# Mutating a minibinder against a Lactiplantibacillus phage head closure protein

The target is a phage head closure protein from Lactiplantibacillus.

Target sequence: MQLKANRLNKRAEFGEMVAGDEVNPNTGDSIDVFQASFSRYAGRYSRSFSQQVEVAGTTLEDTSVIVIRHTDKINDQMKVKFDGDLYSVVSISSDDSTAVSYDLVTVRKYVVTHG

Starting binder: SRRYTYEELREFMSRQDPRYDEAIRRFLDAVEAEGGPVSADEALGLLDRALDEAKKKDPSLPDDELWHRLQQFLQ

All structures and effects on binding described here are computed, not measured.

## W67F and H68F

In the binder's helix 4, W67 rests against target L8, R69 and V100, while H68 lies on target Y41 and hydrogen-bonds to the L8 backbone. Once W67F and H68F are made, the predicted interaction is strengthened, and this mutant becomes the running best.

The phenylalanines give up L8 but keep the other contacts, and binder D52 gains a salt bridge to target R69. Less polar rings may suit this surface, though either mutation could be responsible.

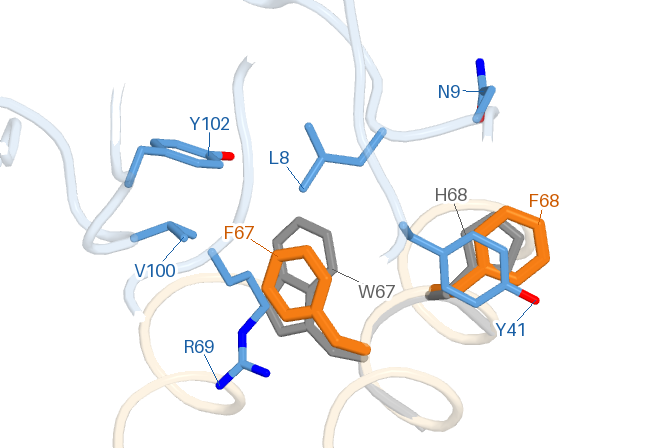
W67F and H68F, with old side chains in gray, new ones in orange, and target residues including L8, Y41, R69 and V100 in blue. The close-ups each come from a single predicted structure, whose polar contacts are dashed; the discussion ignores those that don't recur across predictions.

## D41N and F68W

Binder D41, in helix 3, grazes target A99, and F68 lies on target Y41. The predicted affinity with D41N and F68W shows a steep decline from the running best.

N41 brushes target T98, A99 and V100. W68 keeps Y41 and hydrogen-bonds to the target's L8 backbone, but binder Q71 loses its backbone hydrogen bond to target R7. The bulkier ring may disturb its neighbors, although D41N could also contribute.

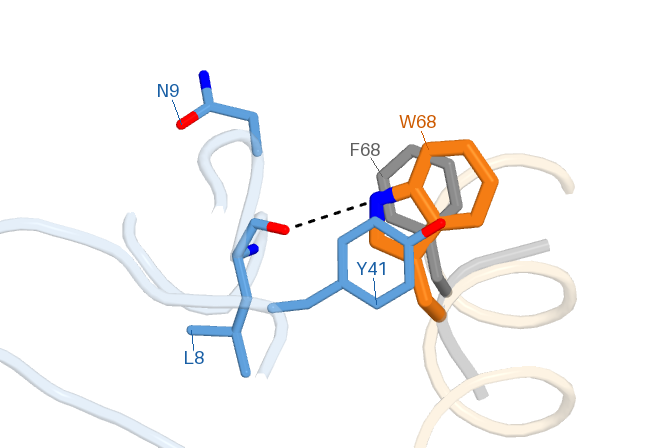
F68W beside target L8, N9 and Y41.

## E65N and F68M

Binder E65 and F68 both sit against target Y41, and E65 also hydrogen-bonds to it. Applied to this binder, E65N and F68M are predicted to be highly detrimental.

The binder docks differently, with N65 making no lasting contact and M68 touching target N9. Losing both holds on Y41 plausibly lets the helix shift.

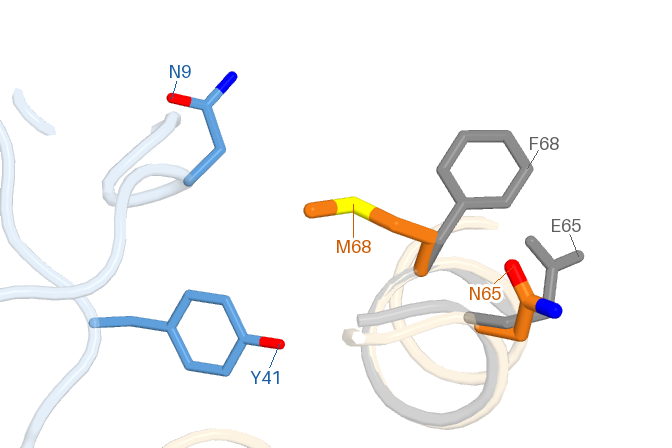
E65N and F68M near target N9 and Y41, with the old binder superimposed on the new pose.

## F68H and Q71M

Binder F68 contacts target Y41. Q71, a turn further along helix 4, lies against target R7 and L8 and hydrogen-bonds with R7, N9 and the L8 backbone. Together, F68H and Q71M greatly weaken predicted binding.

H68 still meets Y41 and M71 still meets R7 and L8, but the glutamine's hydrogen bonds are gone. Methionine has no amide to replace them, which is one likely cause.

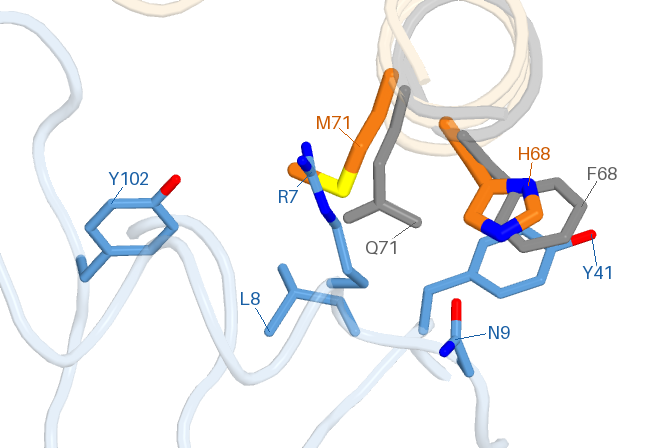
F68H and Q71M with target R7, L8, N9 and Y41.

## F68N and Q71S

This mutant puts small polar residues at the same binder positions, which face target Y41 and R7 to N9. Were the binder to take on F68N and Q71S, the expected result would be a large loss of binding.

No reliable bound arrangement emerges. Asparagine lacks a ring to cover Y41, and serine is probably too short to reach the glutamine's partners.

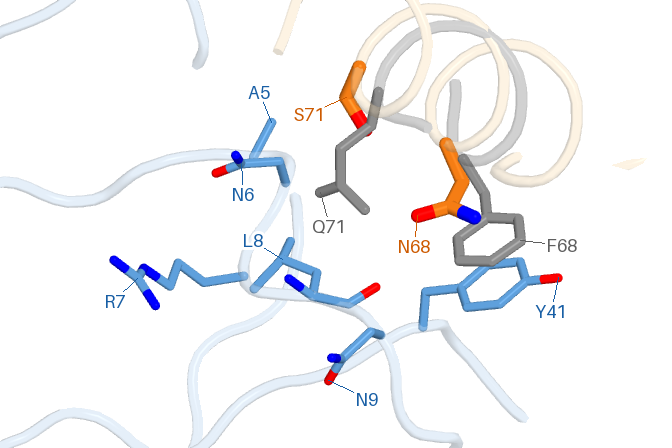
F68N and Q71S with target A5 to N9 and Y41.

## Q71K

Binder Q71, with its hydrogen bonds to target R7, L8 and N9, now changes alone. Once Q71K is made, the modelled interaction is severely undermined.

The binder cannot be placed with confidence. Unlike an amide, a lysine side chain cannot accept hydrogen bonds, and its charge may be repelled by R7.

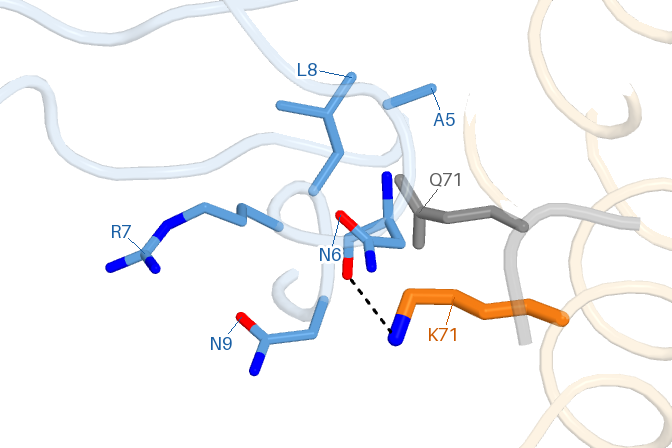
Q71K beside target A5 to N9.

## D63N and F68A

In helix 4, binder D63 forms salt bridges with target R40 and R69, and F68 covers target Y41. Predicted affinity with D63N and F68A falls far below the running best.

The binding mode becomes uncertain. A charge and an aromatic ring disappear together, and either loss could explain the drop.

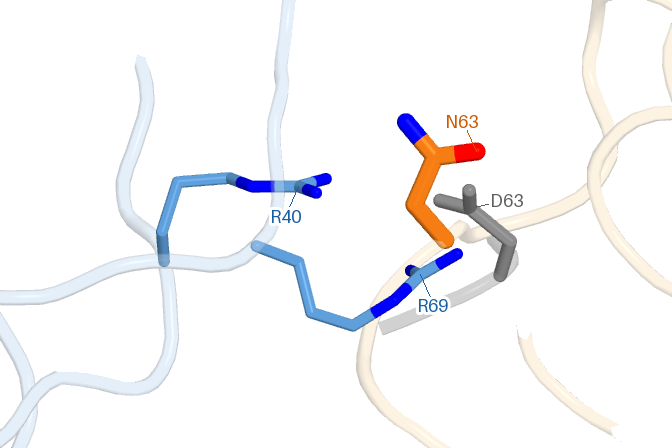
D63N near target R40 and R69, with the mutant superimposed on the earlier pose.

## D52Q

Binder D52, in helix 3, has a salt bridge to target R69. Applied to this binder, D52Q is predicted to be beneficial, and it joins the running best.

Q52 gives up that bridge and only brushes target S101, so the contacts do not explain the gain. The charge may be dispensable because binder D48 and D63 also face R69.

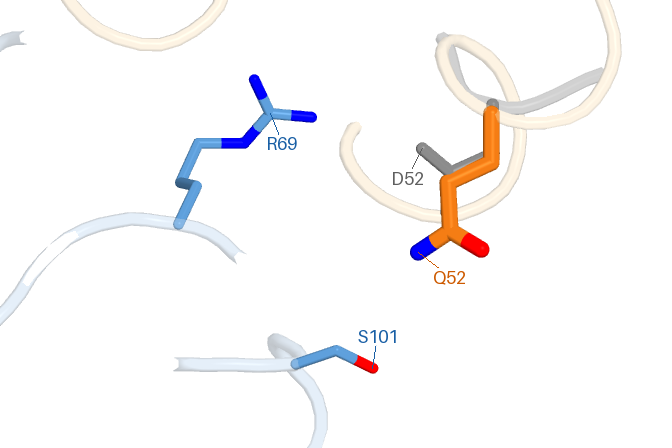
D52Q with target R69 and S101.

## A50M and Q71M

Binder A50, in helix 3, has no stable contact with the target, whereas Q71 hydrogen-bonds to target R7, L8 and N9. A50M with Q71M sharply weakens computed binding.

M50 stays out of the interface, and M71 keeps only packing against L8. The missing hydrogen bonds are again the likelier cause.

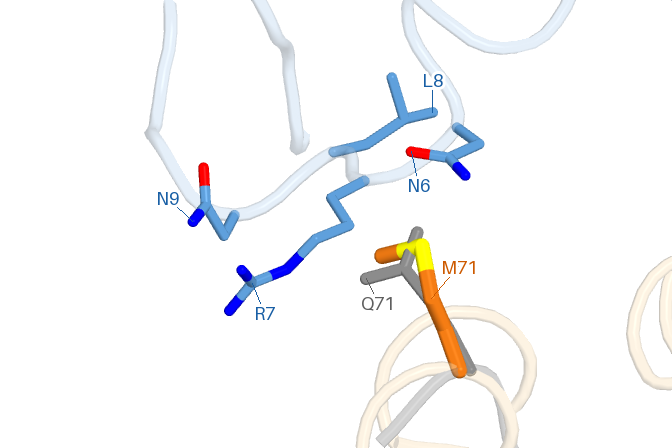
Q71M beside target N6 to N9.

## A50M and K55A

Neither A50 nor K55, both in the binder's helix 3, consistently touches the target. Were the binder to take on A50M and K55A, the predicted result would be improved binding. Both are carried forward.

The new residues also stay clear of the target. Elsewhere, binder Q52 gains a hydrogen bond to the target's H70 backbone, and the salt bridge to target R11 passes from binder D64 to E65. The benefit may come from altered helix packing or from less positive charge near an arginine-rich site. Since A50M is tolerated here, Q71M probably accounts for the previous loss.

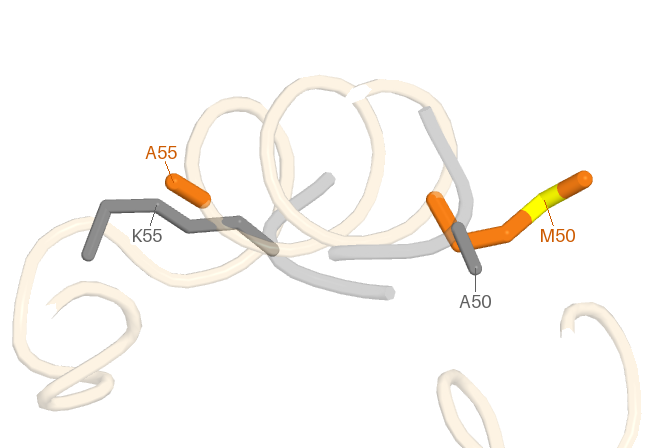
A50M and K55A, with no target residue near enough to draw.

## P59L

P59, in a binder loop, grazes target K73. Once P59L is made, the predicted interaction is undermined.

L59 touches K73 just as lightly, so the contacts offer no explanation. Proline's rigidity may help set the loop leading into helix 4.

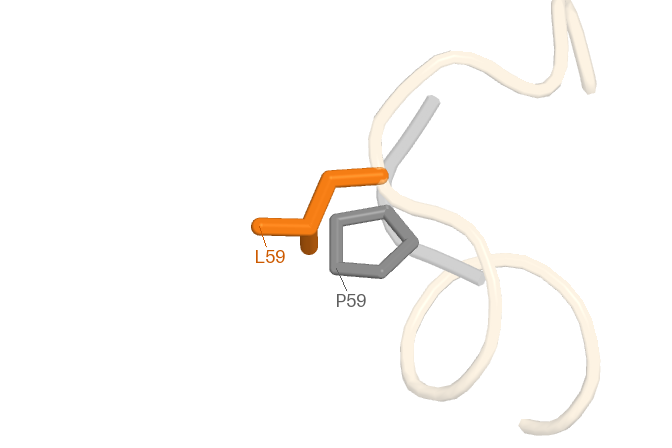
P59L, with no target residue in drawing range.

## F67W

Binder F67 rests on target R69 and V100, and this mutation restores the starting tryptophan. Predicted affinity with F67W shows little departure from the running best, which keeps F67.

W67 holds both contacts and adds target L8 without evident benefit. Either ring seems to serve, hinting that the first mutant's gain owes more to H68F, although the background has since changed.

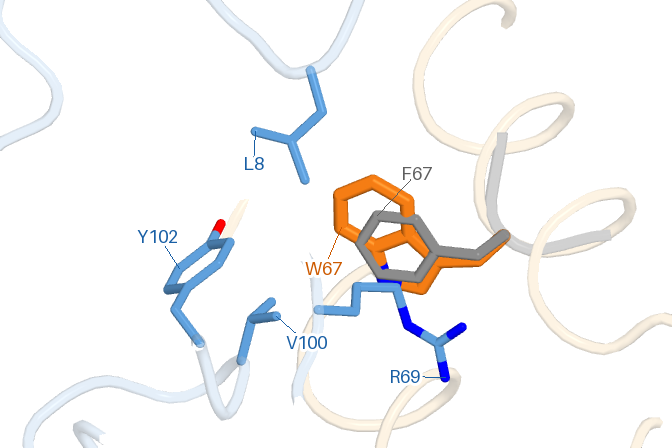
F67W among target L8, R69, V100 and Y102.

## F67I

Here a branched aliphatic side chain replaces the binder ring that lies on target R69 and V100. Applied to this binder, F67I is predicted to be strongly detrimental.

I67 keeps R69 but loses V100. Binder Q52 and Q71 lose their hydrogen bonds to the target backbone, and the acidic residues rearrange their contacts. Hydrophobicity alone appears insufficient without a ring's reach and flat face.

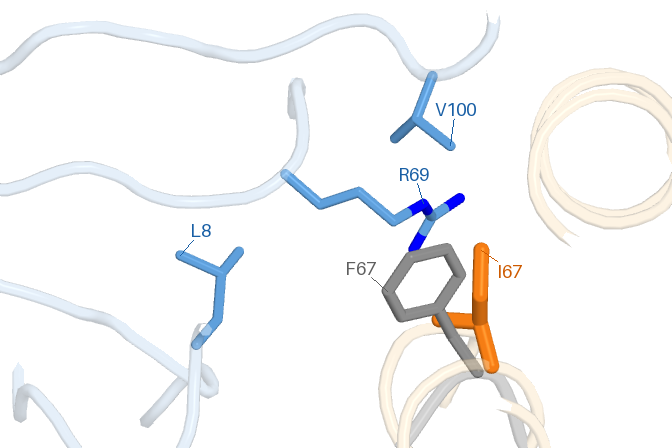
F67I with target L8, R69 and V100.

## D41K and Q71M

Binder D41 lightly touches target L3 and A99, while Q71 lies on target L8 and hydrogen-bonds to its backbone and to N9. D41K with Q71M weakens predicted binding.

K41 grazes only A99, and M71 moves onto target A5 and N6. Binder F67 also picks up A5, and Q52 trades its hydrogen bond to target H70 for packing. These contacts may partly offset the lost amide, as the drop is milder than in the other Q71M mutants.

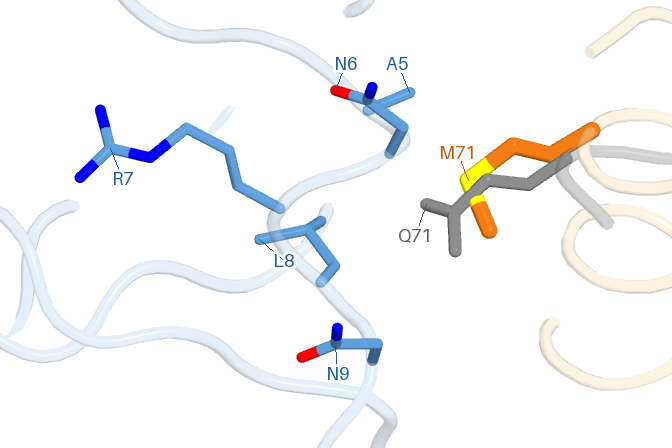
Q71M alongside target A5 to N9.

## D64N and E65R

In helix 4, binder D64 forms salt bridges with target R40 and R69 and hydrogen-bonds to the Y41 backbone. Binder E65 pairs with target R11 and hydrogen-bonds to Y41. Were the binder to take on D64N and E65R, a large loss of binding would be expected.

No dependable pose is found. Removing both acids and adding a positive charge probably turns attraction to these arginines into repulsion.

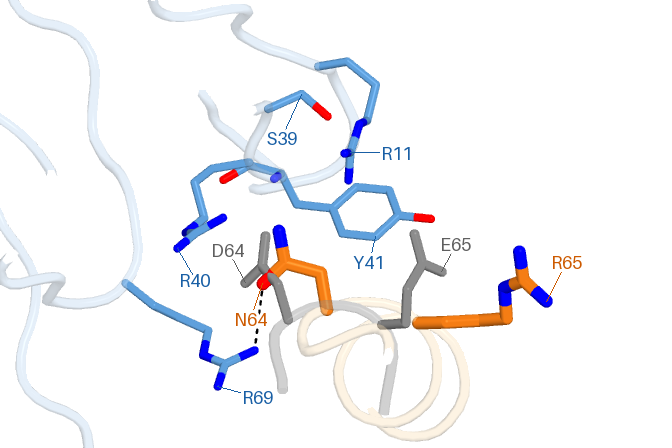
D64N and E65R with target R11, R40, Y41 and R69.

## F67R

Binder F67 presents a nonpolar ring to target R69 and V100. Once F67R is made, the computed interaction is badly undermined.

The binder adopts another pose, in which R67 has no lasting target contact. A positive charge likely suits neither the target's arginine nor its valine.

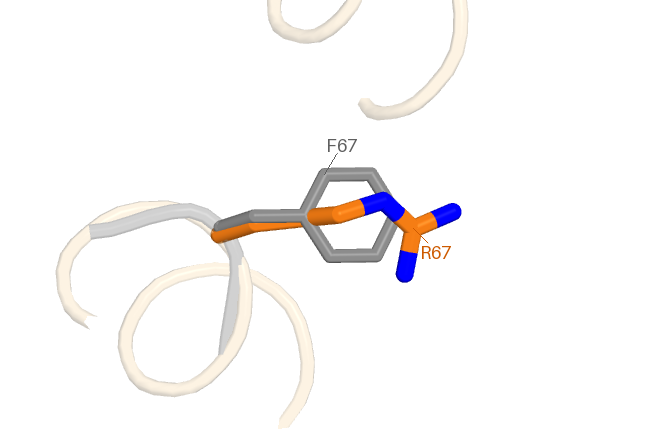
F67R, with the old binder superimposed on the new pose and no target residue near enough to draw.

## D41Y and D64K

Binder D41 skims target L3 and A99, while D64 engages target R40, Y41 and R69. Predicted affinity with D41Y and D64K declines steeply from the running best.

The complex cannot be modelled confidently. Charge reversal beside the arginines is the likelier cause, though D41Y is not tested separately.

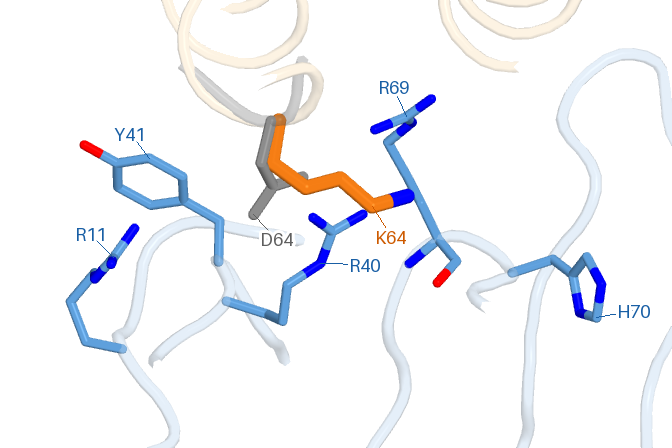
D64K near target R11, R40, Y41 and R69, with the mutant superimposed on the earlier pose.

## L51A

Binder L51, in helix 3, makes only glancing contact with target R69. Applied to this binder, L51A is predicted to be very detrimental.

A51 still grazes R69, but binder Q52 and Q71 lose their hydrogen bonds to the target backbone. Target R11 switches from binder E65 to D64, and binder F68 picks up target N9. The leucine may brace the helices so that other residues line up.

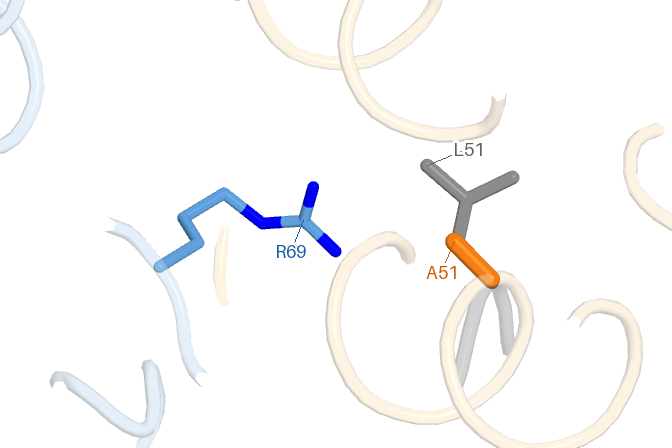
L51A beside target R69.

## W67F, H68F, D52Q, A50M and K55A together

The best design overall carries these five mutations. It is predicted to bind far better than the starting binder, with a confidently modelled interface.

Final binder: SRRYTYEELREFMSRQDPRYDEAIRRFLDAVEAEGGPVSADEALGLLDRMLQEAAKKDPSLPDDELFFRLQQFLQ

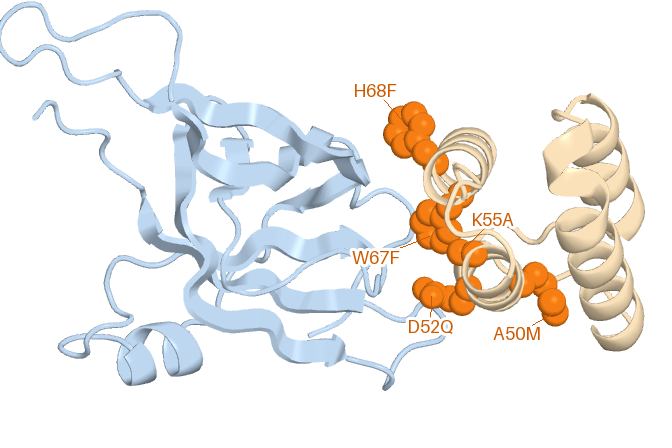
The final complex, with the target in pale blue, the binder in pale orange and the mutated side chains as orange spheres.

## What the target wants from a binder

The predictions favor an interface carried by helix 4. Acidic side chains at binder positions 63 to 65 meet target R11, R40 and R69. Position 67 suits phenylalanine or tryptophan against target R69 and V100. Phenylalanine is favored at 68, against target Y41, although that position never changes alone. Glutamine at 71 supplies hydrogen bonds to target N9 and the L8 backbone.

In helix 3, binder D48 contacts target R69, V100 and S101 but is never varied, and glutamine is preferred to aspartate at 52. The predictions also favor keeping binder L51 and P59 and pairing M50 with A55, despite their scant target contact. They argue against stripping or reversing the negative charge at 63 to 65, placing isoleucine or arginine at 67, and replacing the amide at 71.